# Designing a minibinder for the strand and helix of a DpnD/PcfM-like domain

An exposed strand edge poses a double chemical problem: its backbone needs hydrogen-bond partners, while the surrounding side chains present a mix of oily and charged surfaces. Here that edge lies beside a helix in a DpnD/PcfM-like C-terminal domain-containing protein from Psychrobacter.

Target sequence: MIKTGGSNTYQIEVIETMSALIEVVAEDGEIALLKAREMYRSEDIILEPDDMLDTEFIIFGVEEDE

Starting binder, 80 residues: SLARFRIQIFQVRQPFPSRGLSEKEINKRREELIEIHRKKVLALMEKDPELKGLEPVPVDFEIKDGVATIVFLVVRKVNN

Predicted structure:
Amino acid sequence: MIKTGGSNTYQIEVIETMSALIEVVAEDGEIALLKAREMYRSEDIILEPDDMLDTEFIIFGVEEDE
Amino acid sequence: SLARFRIQIFQVRQPFPSRGLSEKEINKRREELIEIHRKKVLALMEKDPELKGLEPVPVDFEIKDGVATIVFLVVRKVNN
Repeated sequence: MIKTGGSNTYQIEVIETMSALIEVVAEDGEIALLKAREMYRSEDIILEPDDMLDTEFIIFGVEEDE
Repeated sequence: SLARFRIQIFQVRQPFPSRGLSEKEINKRREELIEIHRKKVLALMEKDPELKGLEPVPVDFEIKDGVATIVFLVVRKVNN
């Protein structure tokens, strides 16, 4: 078996935080929250790359290249 | 008597390696991640005068293809 050395492959964890703002009409705040949750689950609200607030990169694995 | 509300949506996506974990271990990790990200969202909210003092509500946690998606909502009433 022949081993190759001299380079490594890194496993990088990406943690993305996105945020968006919507308006909802409702009788009170609890109903407004339920409406918003339903809108999110129904894909009526789609977060896009321009909604990115933060990105974290964490190395969690290193593999030796072949 | 209807009112207008503004809802800030925070969506966090991160890897969720669950291979080899029991259902109990997955549930424990889920709760840990929700709390970790709730604190981060709170810190982001403190920088915004319209959100300061409000509480983010976790409303969704989905694991798909090794990625967890965690969603918080912050609700505030619009005056005027």

All structures and outcomes here are computed predictions, not measurements. Each candidate makes replacements in the incumbent, the best design so far, and these carry forward only if it becomes the new incumbent. Target residues are always marked as such; all others are the binder's.

## The paired strand and the neighbouring helix

R4 forms a salt bridge with target E23, and I9 rests against target I22 and I45. After R4S and I9F, how well is this binder predicted to bind?

Result: Probably less well than before. The salt bridge disappears, F9 additionally reaches target A36 and Y40, and V59 loses its backbone hydrogen bond to target R41. Lost charge pairing or crowding by the ring could be responsible.

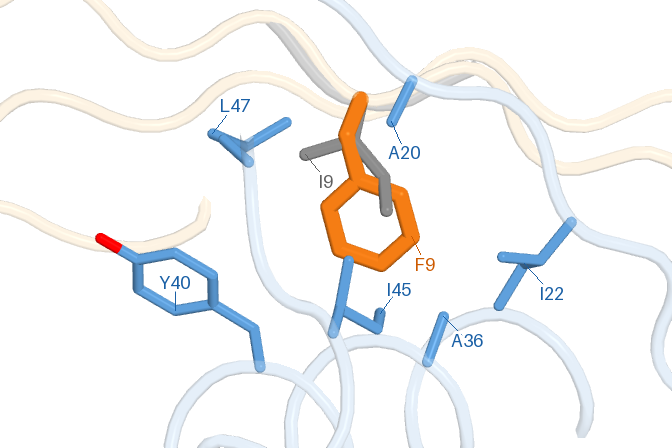
I9F near target I22, Y40 and I45, with the old side chain gray, the new one orange and target residues blue. The close-ups each come from a single predicted structure, whose polar contacts are dashed; the text goes by what most predictions agree on, which may be fewer bonds.

L2 touches target V25, A26 and E27, while F5 covers target A26, D28, G29 and A32. In which direction do L2F and F5G push predicted binding?

Result: Nowhere; it stays about level. F2 touches the same residues, while G5 keeps only backbone pairing with target V24, and R6 loses its salt bridge to target E23. The contacts do not explain this tolerance.

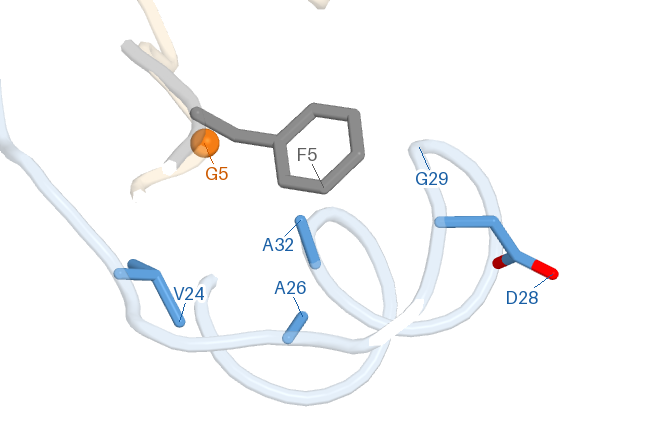
F5G near target A26, G29 and A32.

I7 nestles among target I22, V24, A32 and A36, and L73 meets target A36 and R37. Is predicted binding gained or reduced with I7L and L73K?

Result: Greatly reduced. The binder can no longer be placed reliably. Lysine's charge may be costly on this oily patch, though the altered branching at position 7 could also matter.

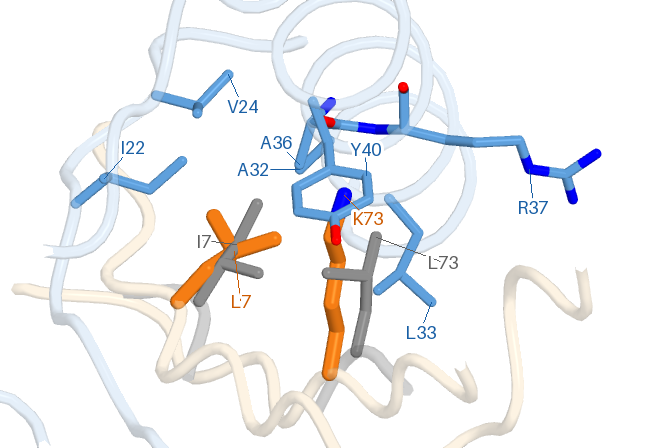
I7L and L73K with target I22, V24, A36 and R37.

F5 lies at the start of the target helix, and V71 touches target Y40. Up, down or flat: how do F5I and V71L affect modelled binding?

Result: Down. The binder sits differently, with I5 pairing with target I22 instead of target V24, and L71 only grazing target Y40. Isoleucine may favor the oily site that I7 occupied, shifting the strand's register.

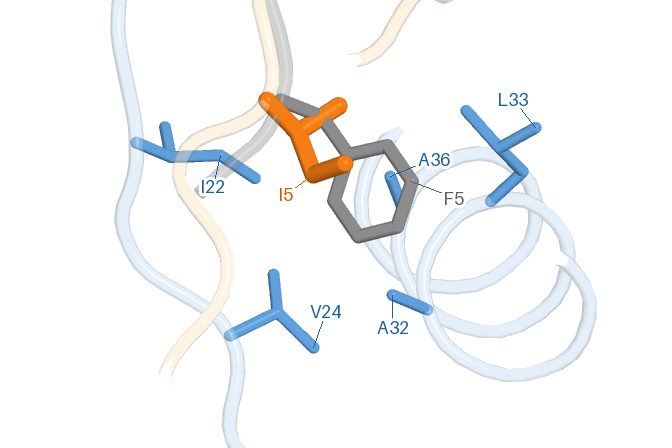
F5I near target I22, V24 and A36, with the old binder laid onto the new pose.

## The middle of the paired strand

Q8 hydrogen-bonds to target S19 and the backbone of target A20, and Q14 touches target I15. Could Q8M and Q14M weaken the predicted interaction?

Result: Yes, they likely weaken it. M14 keeps its contact, but M8 makes neither hydrogen bond, and I9 loses its backbone bond to target S19. The missing polar network is a plausible cause.

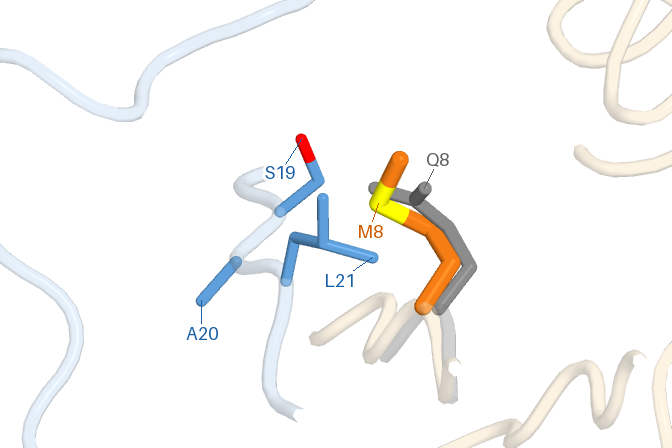
Q8M beside target S19, A20 and L21.

Q8 also leans on target L21, while Q11 hydrogen-bonds to target Y40 and touches target L47. After Q8R and Q11R, how well is the candidate expected to bind?

Result: Probably less well. R8 retains only the bond to target S19, and R11 lies against target Y40 without hydrogen-bonding to it. Either arginine could be a poor fit.

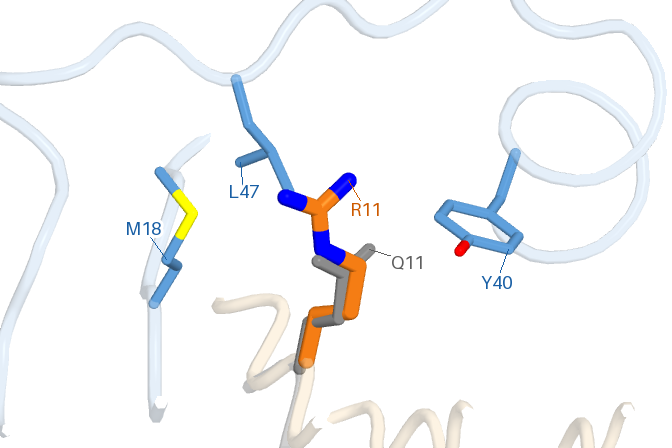
Q11R among target M18, Y40 and L47.

L2 spans target V25 to E27, and Q11 sits by target Y40 and L47. Which way do L2I and Q11R push computed binding?

Result: Downward. I2 reaches only target V25, and R11 again lacks the bond to target Y40. The recurrence casts suspicion on arginine, although position 2 may contribute.

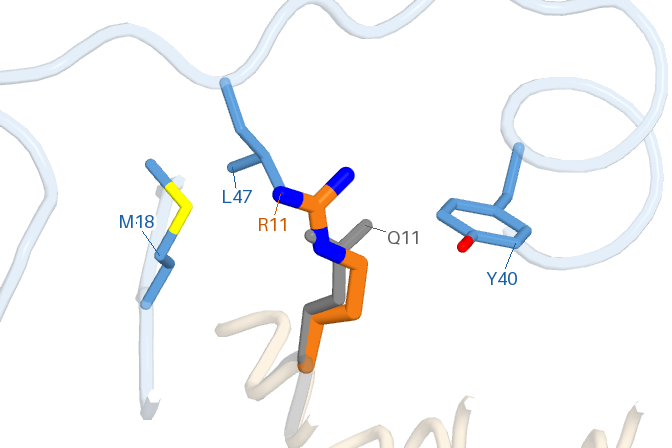
Q11R beside target Y40 and L47.

The backbones of A3 and Q11 pair with target A26 and M18, respectively. Is predicted binding gained or reduced with A3L and Q11L?

Result: Neither; it is about unchanged. Both pairings survive, and L11 touches target Y40 and L47 without a side-chain hydrogen bond. That bond seems dispensable, so arginine's trouble may be its length or positive charge.

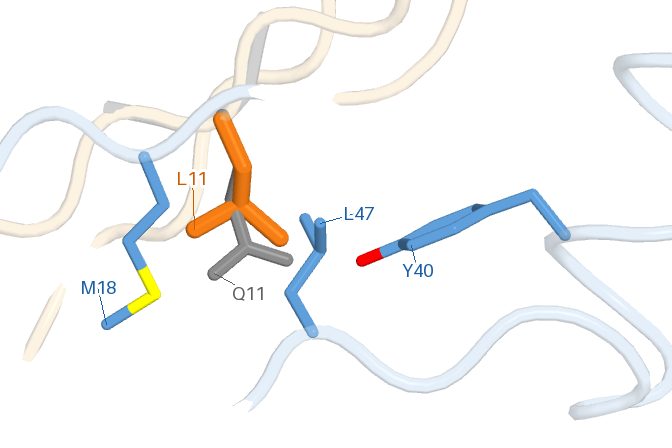
Q11L among target M18, Y40 and L47.

A3 engages target A26 through its backbone, while the I9 side chain meets target I22 and I45. Do A3M and I9Q send modelled binding up, down or leave it flat?

Result: Far down. No dependable bound arrangement emerges. Since position 3 tolerates leucine, the likelier cause is a polar amide at position 9 among hydrocarbon side chains.

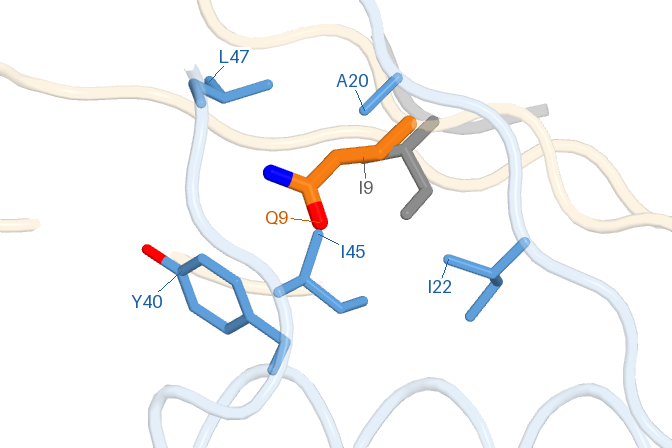
I9Q with target I22, Y40 and I45.

## Around the ends of the target helix

V71 rests on target Y40, whereas R76 has no consistent target partner. Could V71L and R76H weaken the predicted interaction?

Result: Unlikely; it should stay similar. L71 keeps the contact, H76 remains unengaged, and L44 now touches target L53. This suggests that F5I drives the register shift seen earlier.

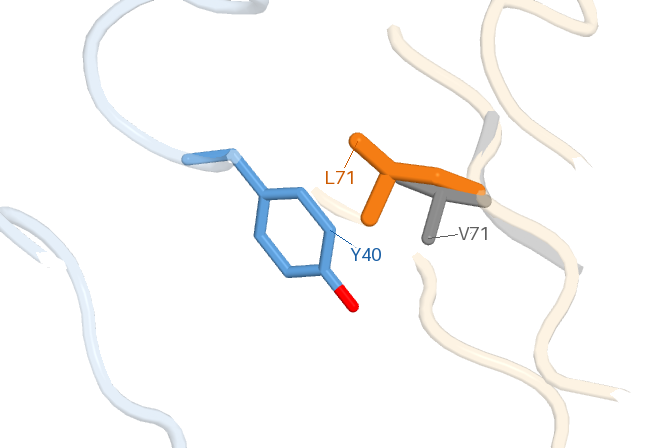
V71L beside target Y40.

Q11 hydrogen-bonds to target Y40, and K40 forms a salt bridge with target E56. After Q11D and K40R, how well is this binder predicted to bind?

Result: Probably about as well as before. Both interactions persist, and L44 reaches target T17. Aspartate can still accept a hydrogen bond and arginine is still positive, which may explain the tie.

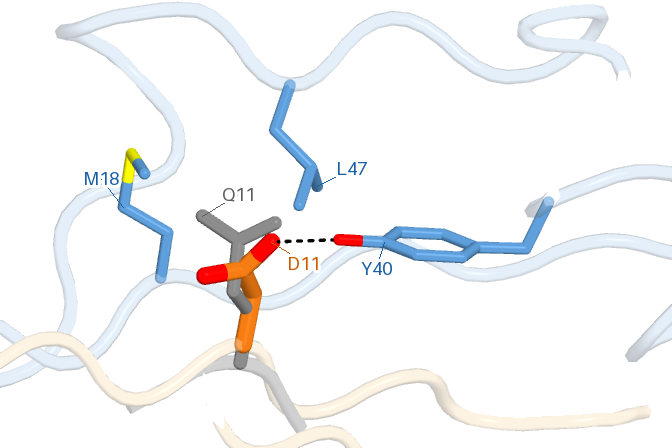
Q11D among target M18, Y40 and L47.

F5 covers target A26, D28, G29 and A32, while E35 makes no lasting target contact. In which direction do F5Y and E35A push predicted binding?

Result: Upward, making this candidate the incumbent. Y5 keeps the ring's contacts and adds a hydrogen bond to the backbone of target G29. Its hydroxyl plausibly suits the exposed backbone at the helix's start, though E35A may contribute.

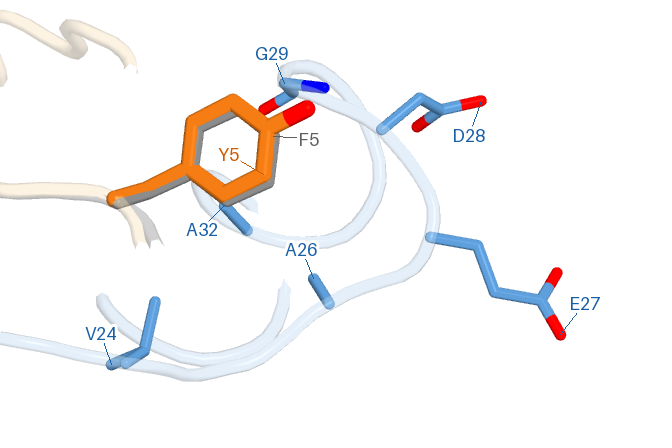
F5Y near target A26, D28, G29 and A32.

H37 touches target I15, and D60 forms a salt bridge with target R41. Is computed binding gained or reduced with H37F and D60E?

Result: Neither; it roughly matches the new incumbent. F37 disengages, while the longer E60 keeps the bridge and lies against target Y40 and R41. V59 loses its backbone bond to target R41, so gains and losses may cancel.

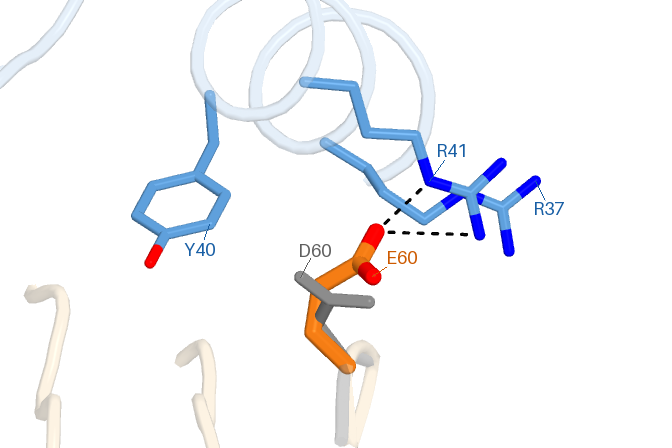
D60E near target R37, Y40 and R41.

## The paired strand and the binder's helix

I7 contacts target I22, V24, A32 and A36, and Q8 hydrogen-bonds to target S19 and A20. Up, down or flat: how do I7V and Q8K affect expected binding?

Result: Down. The shorter V7 misses target V24 and A32, K8 only touches target L21, and I9 loses its bond to target S19. Looser packing and lost hydrogen bonds could both matter.

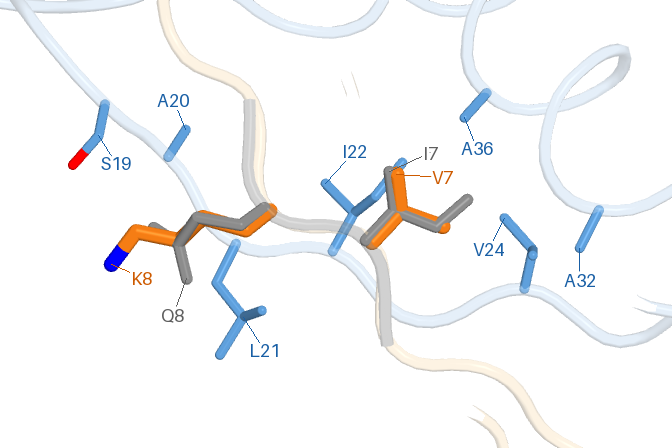
I7V and Q8K near target S19, L21, V24 and A32.

Q11 meets target M18, Y40 and L47, whereas N27 has no regular target partner. Could Q11R and N27Q weaken the modelled interaction?

Result: Yes, they likely do. R11 again trades the hydrogen bond to target Y40 for simple contact. Because Q27 stays off the interface, this is the clearest hint that arginine suits position 11 poorly.

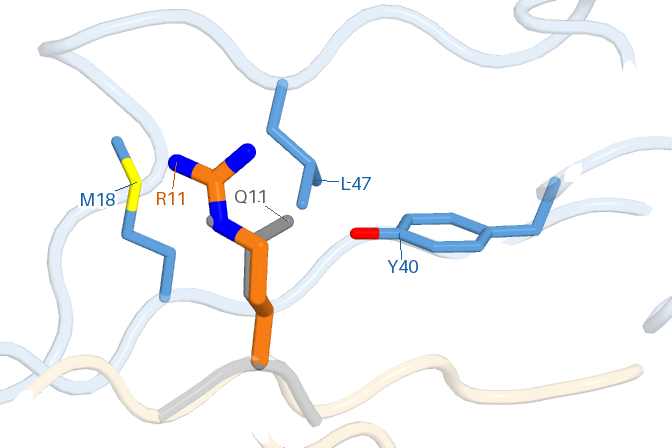
Q11R near target M18, Y40 and L47.

V12 touches target T17, and L73 lies against target A36 and R37. After V12S and L73V, how well is the candidate predicted to bind?

Result: Probably less well. S12 hydrogen-bonds to target T17, and V73 contacts target L33 instead of its former partners. The new bond may not repay the hydrophobic surface lost from both side chains.

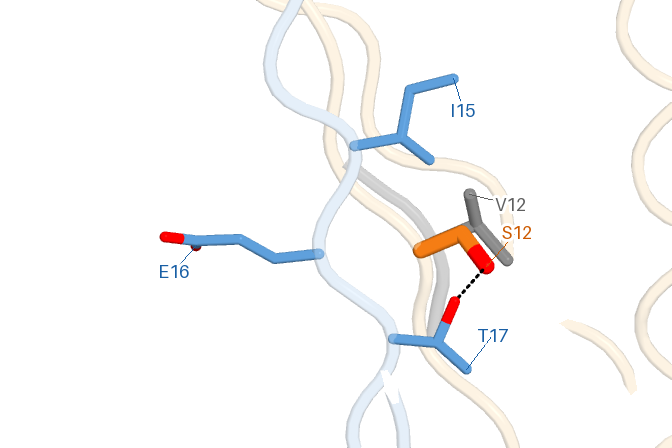
V12S beside target I15, E16 and T17.

V12 rests against target T17, and L44, on the binder's helix, touches target L53. Which way do V12I and L44F push predicted binding?

Result: Upward, and this candidate becomes the incumbent. I12 stays on target T17, while F44 spans target L53 and D54. Larger hydrophobic side chains probably fill this flank better, though their contributions cannot be separated.

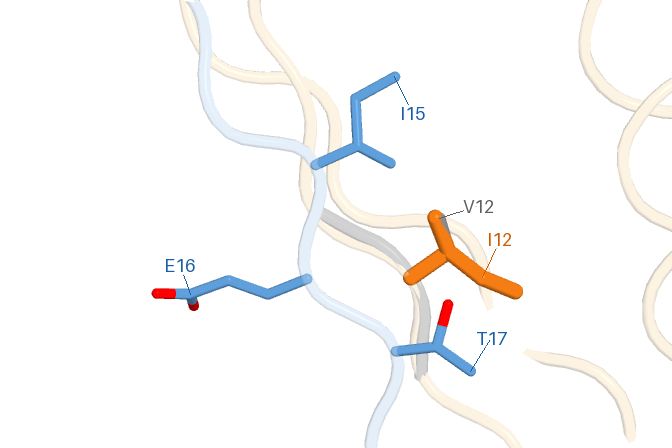
V12I beside target I15, E16 and T17.

## The whole interface

The best design carries F5Y, V12I, E35A and L44F. It is predicted to bind far better than the start, with a confidently modelled interface.

Final sequence: SLARYRIQIFQIRQPFPSRGLSEKEINKRREELIAIHRKKVLAFMEKDPELKGLEPVPVDFEIKDGVATIVFLVVRKVNN

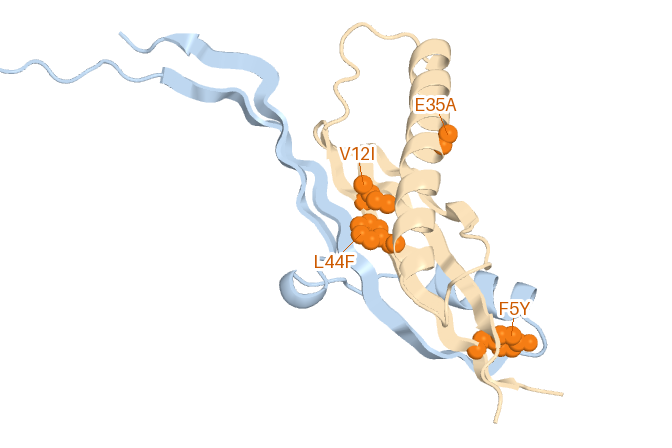
The final complex, with the target pale blue, the binder pale orange and side chains that differ from the start as orange spheres.

The predictions favor a binder strand whose odd positions from 3 to 13 pair with the target's backbone from A26 to E16. Beside that ladder, they favor hydrophobic I7, I9 and L73 against the oily surface between the target's strand and helix, and glutamine at position 8 to hydrogen-bond with target S19 and A20.

On the flanks, the favored design has a hydroxyl-bearing ring at position 5, by target G29, and larger hydrophobic side chains at 12 and 44, by target T17 and L53. It keeps a positive charge at 40 for target D54 and E56, and a negative one at 60 for target R41.

Because the replacements come in pairs, individual blame is inferred. The predictions argue most strongly against candidates that put a polar side chain at 9 or a charge at 73, and repeatedly against arginine at 11, where leucine and aspartate are tolerated. They also disfavor candidates with isoleucine at 5, phenylalanine at 9, methionine or a basic residue at 8, or smaller side chains at 7, 12 or 73.